Biochemist: Which surface does this nanobody cover on its target, a SnoaL-like domain-containing protein from Actinomycetota?

The target sequence is: MTEYNTPEMHQIEMLLYKYCDYVDRIATEELHDLFSEDAVIDYGFNRIFSGREAIVNLLSSRLCLYSATSHHLSNVQITNLTTNTAECSSYIYAWHQLENGSTAEVWGRYFDQVVKENTSWKISKRTIRAAGSRGFTTPDNLPSAFEPIVRNQG

The starting binder is: QVQLVESGGGSVQAGGSLRLSCAASGSTSSIIFKAWFRQAPGKGREGVAVIAKGPAEADAVKGRFTISQDNAKNTLYLQMNSLKPEDTAMYYCAARTKIPPFWDPFDPDAYNYWGQGTQVTVSS

In silico complex, binder last:
Amino acid sequence: MTEYNTPEMHQIEMLLYKYCDYVDRIATEELHDLFSEDAVIDYGFNRIFSGREAIVNLLSSRLCLYSATSHHLSNVQITNLTTNTAECSSYIYAWHQLENGSTAEVWGRYFDQVVKENTSWKISKRTIRAAGSRGFTTPDNLPSAFEPIVRNQG
Amino acid sequence: QVQLVESGGGSVQAGGSLRLSCAASGSTSSIIFKAWFRQAPGKGREGVAVIAKGPAEADAVKGRFTISQDNAKNTLYLQMNSLKPEDTAMYYCAARTKIPPFWDPFDPDAYNYWGQGTQVTVSS
Repeated sequence: MTEYNTPEMHQIEMLLYKYCDYVDRIATEELHDLFSEDAVIDYGFNRIFSGREAIVNLLSSRLCLYSATSHHLSNVQITNLTTNTAECSSYIYAWHQLENGSTAEVWGRYFDQVVKENTSWKISKRTIRAAGSRGFTTPDNLPSAFEPIVRNQG
Repeated sequence: QVQLVESGGGSVQAGGSLRLSCAASGSTSSIIFKAWFRQAPGKGREGVAVIAKGPAEADAVKGRFTISQDNAKNTLYLQMNSLKPEDTAMYYCAARTKIPPFWDPFDPDAYNYWGQGTQVTVSS
């Protein structure tokens, strides 16, 4: 089905919004249900994490180091929608706070592949790239804290 | 500005336990992340456990090792249970001050202060 505002498109958008809610609450069991068993997350700079269990463990262990986080997802575009697959792009803003009150943030993009398993849509691949960040260090062996979004030459 | 000193290493038979300690001194209030790393012969340093607001342990040691801290004593701990020969390594205490790294807190590049290390040897 390819009509705008279909039940499938709404379910896919809700999947993406649930991710933000669940990571900010560190809702590990709920996060587990958002990914396919063989899901992949690509954080850039060759940082690729494969498998639902590895992904959920990475997310929960990283997020619990902050006293607060706030993930805000917007500008969802759904393309190549079939009965049981789709591609999505979205914007993500993620704010982080440490116990000492300092903050860090990233402005980025998610490029997702989603699949419908039985009656539920799940993330099967997520590629994360950044437009910019503030408050995070740049590792010595990398040109930036995050792998950047590829921009067209003007 | 921050000094880290590990202790508690030693030799133990497989299945045994050890508790490592890391005493921090200097500008300890600037520390935002603390961690244990290990390095086996011929390998790079690998993250074992990290702590900031809460703790996290690497998959290879989850369920066996526990990181904790006592802020009143400025001391970081690693409780290691059910030790295996593959846990044999030099164990390092590490700290990050001021600004957090985004990416993997188990990456050694995330930390700007290091101790000298304490050897742990697990025999079969």

Structural biologist: It covers a helical stretch and the neighboring strands and loops, where leucine and aromatic side chains lie among polar ones. All structures and outcomes here are computed, and none has been checked by experiment. Numbering runs sequentially along each chain, without an antibody scheme. Each step mutates the best binder so far, the template.

Biochemist: The first step is Lys53His + Asp109Glu. In CDR2, Lys53 has a backbone hydrogen bond to target Leu65, contacts Tyr66 and Ser67, and forms a salt bridge with Glu99. In CDR3, Asp109 grazes target Asn141. Is the variant a stronger binder or a weaker one?

Structural biologist: Much stronger, by prediction, and it becomes the template. His53 keeps the backbone bond, adds packing against Leu65 and hydrogen-bonds to Glu99, while Glu109 has no stable partner. The ring may suit this partly nonpolar site, but neither mutation can be credited alone.

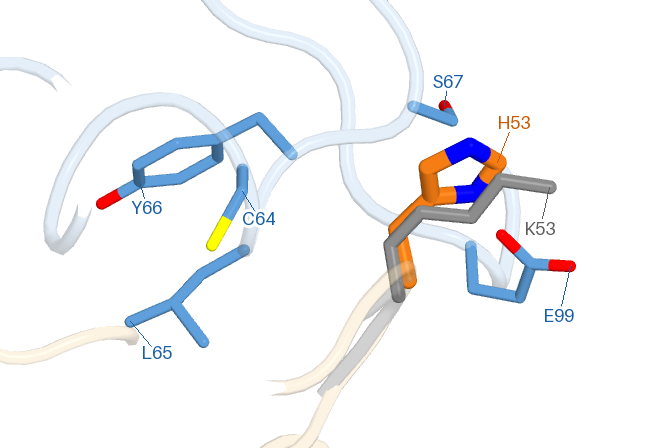
Lys53His beside target Leu65, Tyr66 and Glu99, with the old side chain gray, the new one orange and target residues blue. The close-ups each come from a single predicted structure, whose polar contacts are dashed; the discussion ignores those that don't recur across predictions.

Biochemist: His53Lys + Asp104Ser removes that ring and changes a CDR3 aspartate that skims target Arg62. Good idea or bad for binding?

Structural biologist: Bad; predicted binding drops. Lys53 only brushes its site, Ser104 makes little contact, and binder Phe33 loses target Tyr66 and Leu98. Looser packing around this patch may be responsible.

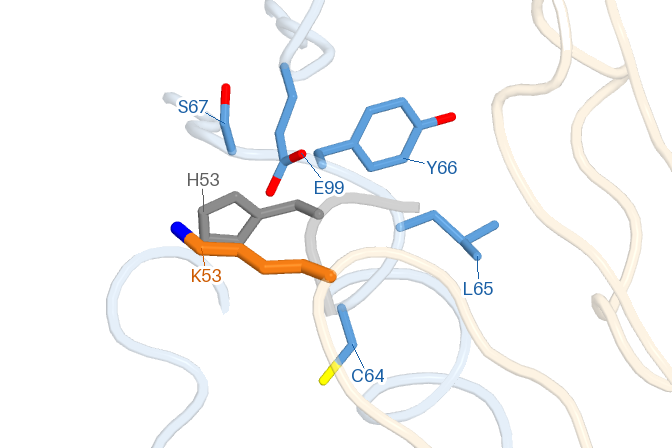
His53Lys near target Leu65, Tyr66 and Glu99.

Biochemist: Ile99 in CDR3 rests against target Gly135, Phe136 and Thr137. Could Ile99Leu boost binding?

Structural biologist: Yes, it is predicted to, and Leu99 joins the template. It touches the same residues, so the contacts don't explain the gain.

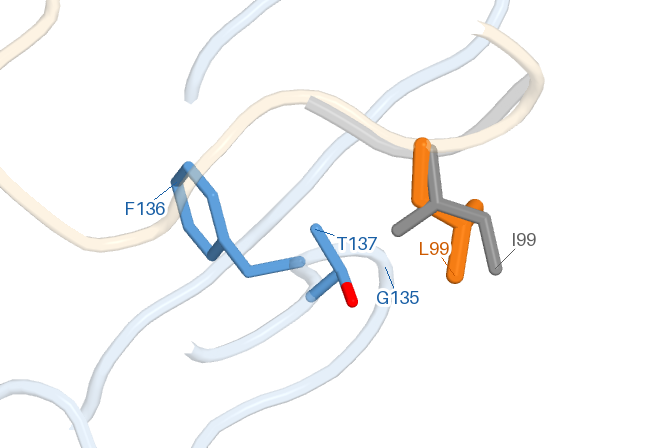
Ile99Leu beside target Gly135, Phe136 and Thr137.

Biochemist: Ala52 in CDR2 touches target Leu65, and Trp103 in CDR3 lies against Arg47 and Pro139. With Ala52Trp + Trp103Asp, would the binder hold on more firmly?

Structural biologist: No, far less firmly in the prediction, with no reliable placement on the target. Crowding near Leu65 or the loss of a broad aromatic surface could each contribute.

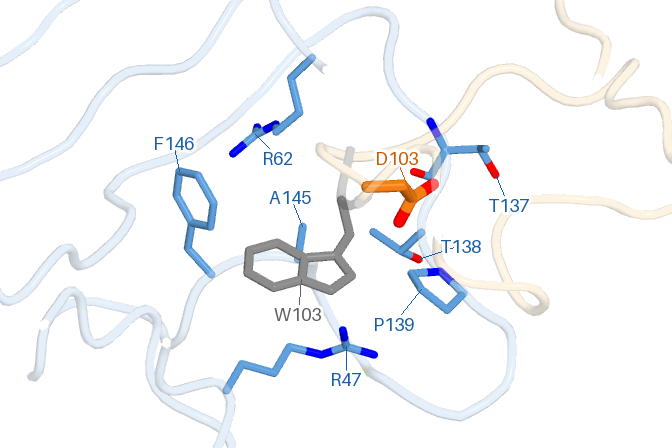
Trp103Asp, laid onto the earlier design's pose, near target Arg47, Arg62 and Pro139.

Biochemist: Phe33 in CDR1 contacts target Leu65, Tyr66 and Leu98. Pro100 in CDR3 meets target Tyr66, Leu98 and Phe136, with a backbone bond to Thr137. Does Phe33Leu + Pro100Val improve recognition?

Structural biologist: No, modeled recognition worsens sharply. The binder shifts, Leu33 retains only Leu65, and Val100 sits against Thr137 and Pro139. The original rings may jointly fill the space around target Tyr66 and Leu98.

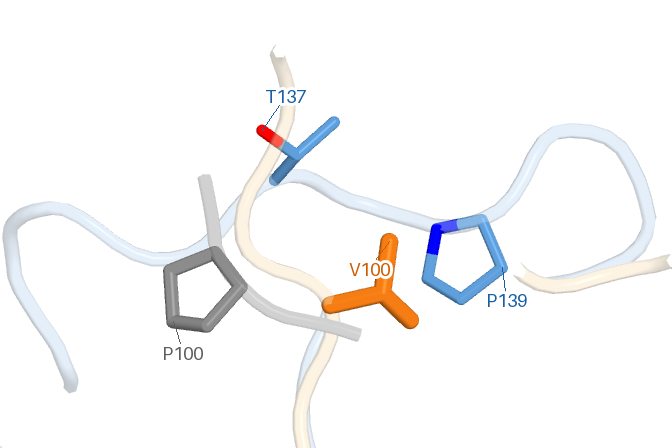
Pro100Val near target Thr137 and Pro139, with the old binder laid onto the new pose.

Biochemist: In CDR3, Phe102 contacts a broad target patch including Val106, Phe136 and Phe146, with backbone bonds to Arg62 and Thr137. Asp104 just reaches target Phe49 and Leu58. What is expected of Phe102Ser + Asp104Leu?

Structural biologist: Greatly diminished binding is expected. No dependable pose emerges. Serine is unlikely to replace a ring in such nonpolar surroundings, though Leu104 may share the blame.

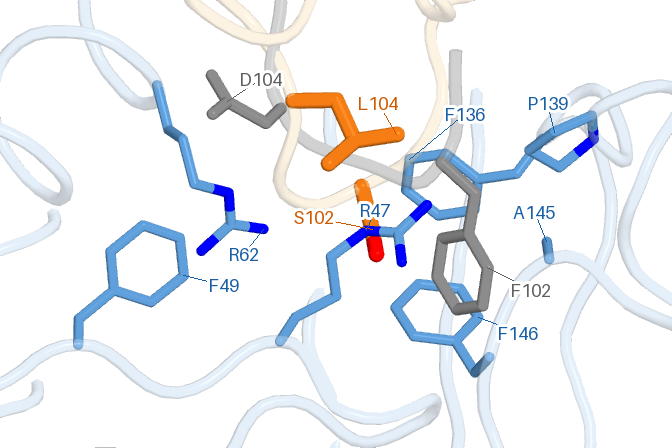
Phe102Ser + Asp104Leu among target Phe49, Arg62, Phe136 and Phe146.

Biochemist: Ala52Trp + Arg96Ser changes the alanine on target Leu65 and a CDR3 arginine resting on Thr137. Stronger or weaker than the template?

Structural biologist: Predicted to be far weaker, with the binder's position uncertain. Both variants carrying Trp52 fare this way, which suggests there is little room there, although neither isolates it.

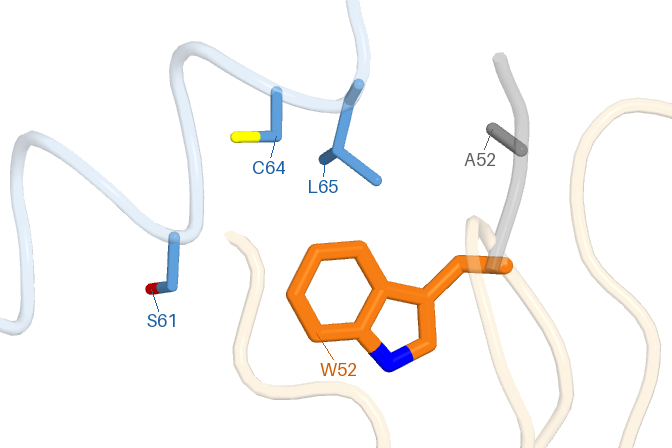
Ala52Trp beside target Ser61, Cys64 and Leu65.

Biochemist: His53Lys + Trp103Gly replaces the histidine bonded to target Leu65 and Glu99, and the tryptophan on Arg47 and Pro139. A good move or a bad one?

Structural biologist: Bad; computed binding falls steeply, and no arrangement is trustworthy enough to read contacts from. Glycine may both remove packing and make CDR3 floppier, but its effect is entangled with the lysine's.

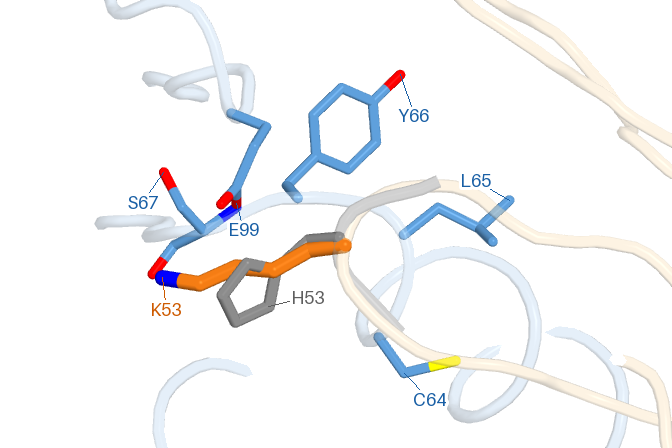
His53Lys, laid onto the earlier design's pose, near target Leu65 and Glu99.

Biochemist: Pro100 still sits against target Tyr66, Leu98 and Phe136, while Asp107 in CDR3 forms a salt bridge with Arg47. Could Pro100Asn + Asp107Tyr strengthen binding?

Structural biologist: No, it is predicted to reduce binding. Asn100 touches Gly135 and bonds to Thr137 but leaves the proline's nonpolar partners, and Tyr107 hardly meets Arg47. Losing either the packing or the charge pair could matter.

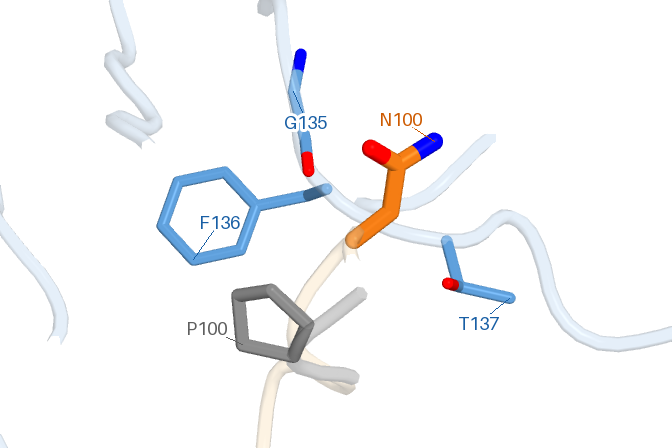
Pro100Asn near target Gly135, Phe136 and Thr137, with the old binder laid onto the new pose.

Biochemist: Binder Phe33 and His53 both lean on target Leu65 and Tyr66. Would Phe33Ala + His53Lys give a firmer grip?

Structural biologist: No, a much looser one is predicted. The binder moves, Ala33 scarcely reaches Leu65, and the backbone of Lys53 bonds to target Cys64 instead. Alanine is plausibly too small to support this patch.

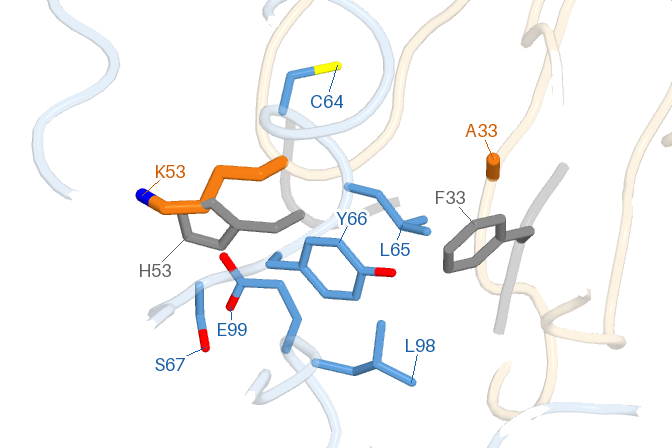
Phe33Ala + His53Lys among target Cys64, Leu65, Tyr66 and Leu98.

Biochemist: Does Pro100Tyr alone, replacing the proline on target Tyr66, Leu98 and Phe136, confer better recognition?

Structural biologist: No, predicted recognition worsens. In a shifted pose, Tyr100 lies along target Thr137, Thr138 and Pro139, without the backbone bond. Valine and asparagine also leave the original site, so proline's compact, constrained shape may be what fits.

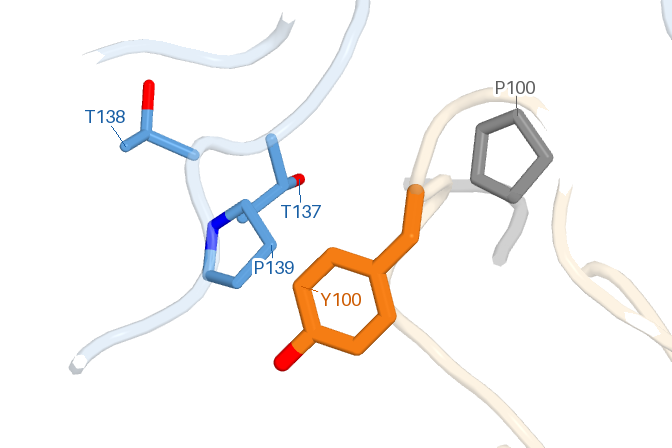
Pro100Tyr near target Thr137, Thr138 and Pro139, with the old binder laid onto the new pose.

Biochemist: Phe106 in CDR3 touches target Ser61. What should we expect from Phe106Ser?

Structural biologist: Diminished binding is predicted. Ser106 makes no lasting contact, the pose changes, and binder His53 loses its backbone bond to Leu65. The ring may brace the binding loops as well as touching the target.

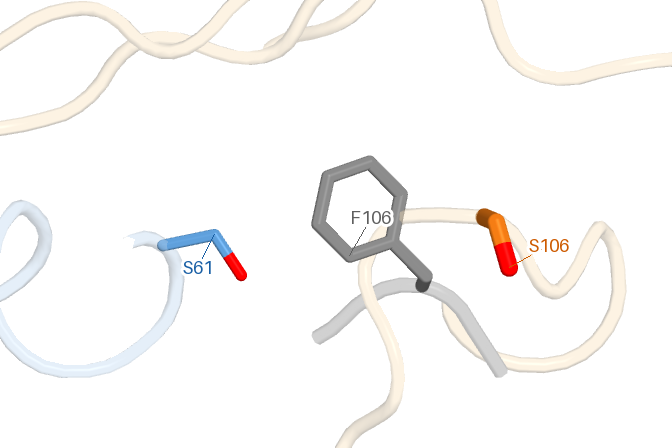
Phe106Ser beside target Ser61.

Biochemist: Asp104 has only glancing contact with target Phe49 and Leu58. Does Asp104Asn make a stronger or a weaker binder?

Structural biologist: A weaker one, by prediction. Asn104 settles against Leu58, but packing on target Tyr66, Leu65 and Thr137 is reduced. The negative charge may help near the target's arginines, though the contacts don't establish that.

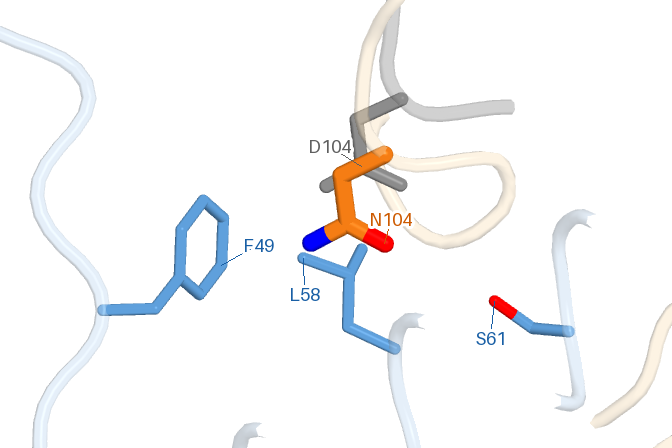
Asp104Asn near target Phe49, Leu58 and Ser61.

Biochemist: In CDR2, Ala52 rests on target Leu65 and Pro55 grazes Cys64. Is Ala52Gly + Pro55Ala a good idea or a bad one?

Structural biologist: Good; predicted affinity rises, and both enter the template. Gly52 and Ala55 touch those residues only lightly, while binder Leu99 gains target Tyr66 and a backbone bond to Thr137. Some other contacts go, including binder Phe33 on Tyr66. A more pliable CDR2 may let CDR3 seat better.

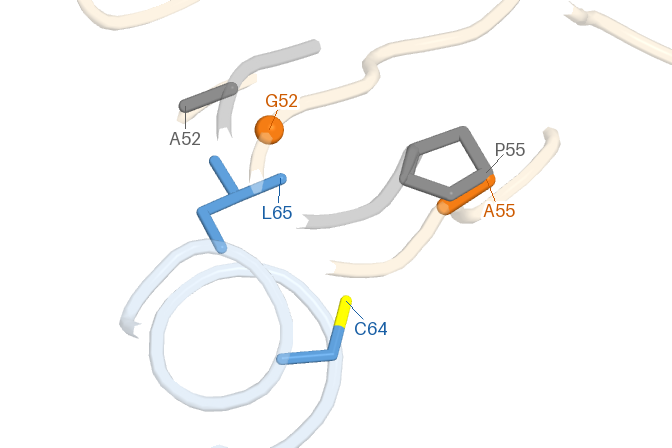
Ala52Gly + Pro55Ala beside target Cys64 and Leu65.

Biochemist: Leu99 now contacts target Tyr66, Phe136 and Thr137, and its CDR3 neighbor Pro101 meets Phe136, Pro139, Ala145 and Phe146. Could Leu99Pro + Pro101Leu boost binding?

Structural biologist: Yes, modeled binding improves, and this becomes the template. Pro99 keeps its predecessor's contacts and adds target Leu98. Leu101 fits against Val106, Phe136 and Thr138, and both new residues bond to the backbone of Thr137. Moving the proline may shape CDR3 to match that target loop.

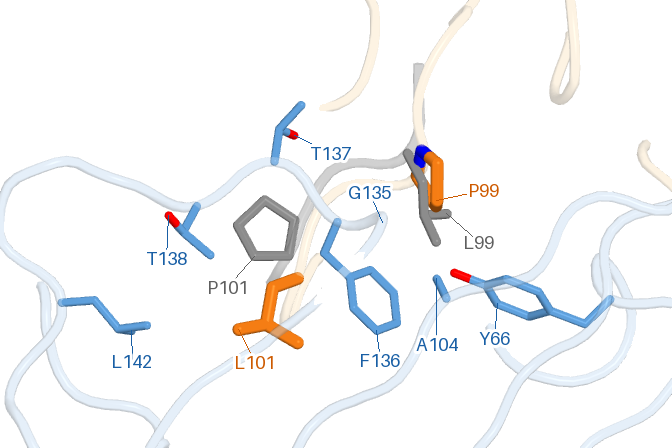
Leu99Pro + Pro101Leu among target Tyr66, Phe136, Thr137 and Thr138.

Biochemist: His53 still bonds to target Leu65 and Glu99, and Pro105 in CDR3 nestles against Ser61, Arg62 and Leu65. Would His53Lys + Pro105Leu hold more firmly?

Structural biologist: No, less firmly, as modeled. Lys53 keeps the backbone bond but loses Glu99, and Leu105 loses Ser61. Either loss might account for it.

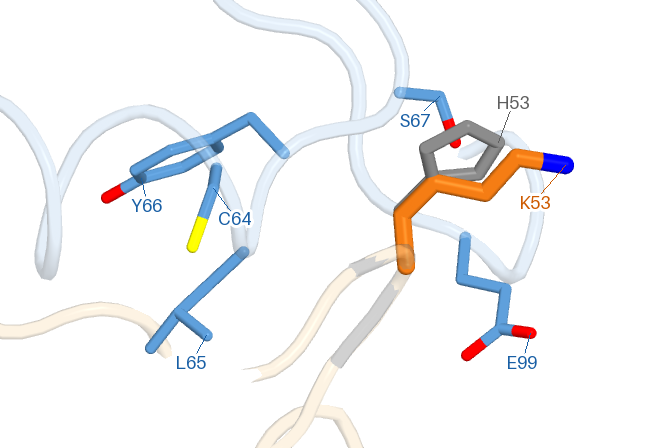
His53Lys with target Leu65, Ser67 and Glu99.

Biochemist: Val50 in CDR2 contacts target Leu65, and Trp103 now makes a backbone hydrogen bond to Arg62. Does Val50Tyr + Trp103Tyr improve recognition?

Structural biologist: No, computed recognition is far worse. Tyr103 keeps that bond, and Tyr50 adds contact with Cys64 and a hydrogen bond to the backbone of Ser61. However, binder Ala56 and Phe106 lose Ser61, so the bulkier Tyr50 may displace its neighbors.

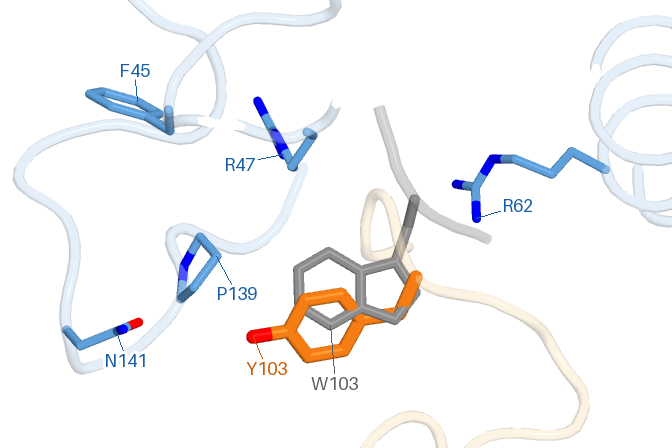
Trp103Tyr near target Phe45, Arg47 and Arg62.

Biochemist: His53Lys + Ala55Ser changes the histidine on target Tyr66, Ser67 and Glu99, and the alanine skimming Cys64. What is the expected outcome?

Structural biologist: About the same binding is expected, so the template stays. Lys53 retains the packing and the backbone bond to Leu65, without the hydrogen bond to Glu99, and Ser55 remains peripheral. This suggests histidine is dispensable in this setting.

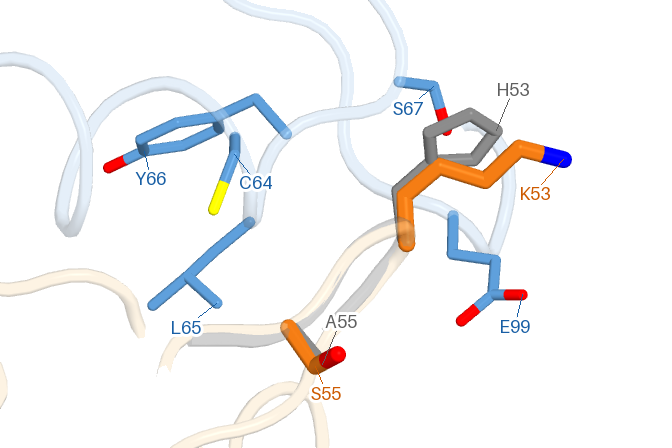
His53Lys + Ala55Ser near target Cys64, Leu65 and Glu99.

Biochemist: Which design is best overall?

Structural biologist: The one carrying Ala52Gly + Lys53His + Pro55Ala + Ile99Pro + Pro101Leu + Asp109Glu. It is predicted to bind far better than the start, with a confidently modeled interface.

Its sequence is: QVQLVESGGGSVQAGGSLRLSCAASGSTSSIIFKAWFRQAPGKGREGVAVIGHGAAEADAVKGRFTISQDNAKNTLYLQMNSLKPEDTAMYYCAARTKPPLFWDPFDPEAYNYWGQGTQVTVSS

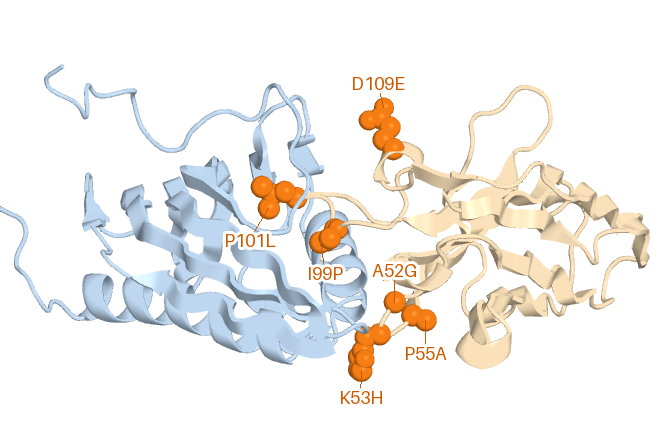
The whole final complex, with the target pale blue, the binder pale orange and side chains that differ from the start as orange spheres.

Biochemist: So what does this target want from a binder?

Structural biologist: The predictions favor nonpolar cover over target Leu65, Tyr66 and Leu98, supplied by the binder's aromatic Phe33 and compact Val50 and Pro105. In CDR2, they favor small residues at 52 and 55, with backbone bonds from 53 and 54 to target Leu65 and Cys64. Histidine suits 53, though lysine alongside Ser55 does about as well.

In CDR3, they favor prolines at 99 and 100 followed by leucine at 101, a stretch that pairs with the backbone of target Thr137 and covers Phe136. The best design also keeps large aromatics at 102, 103 and 106, and aspartates at 104 and 107, the latter paired with target Arg47.

Pro100Tyr, Asp104Asn and Phe106Ser are each disfavored alone. Paired mutations also argue, less directly, against adding bulk at binder positions 50 and 52 or stripping the rings from 33, 102 and 103.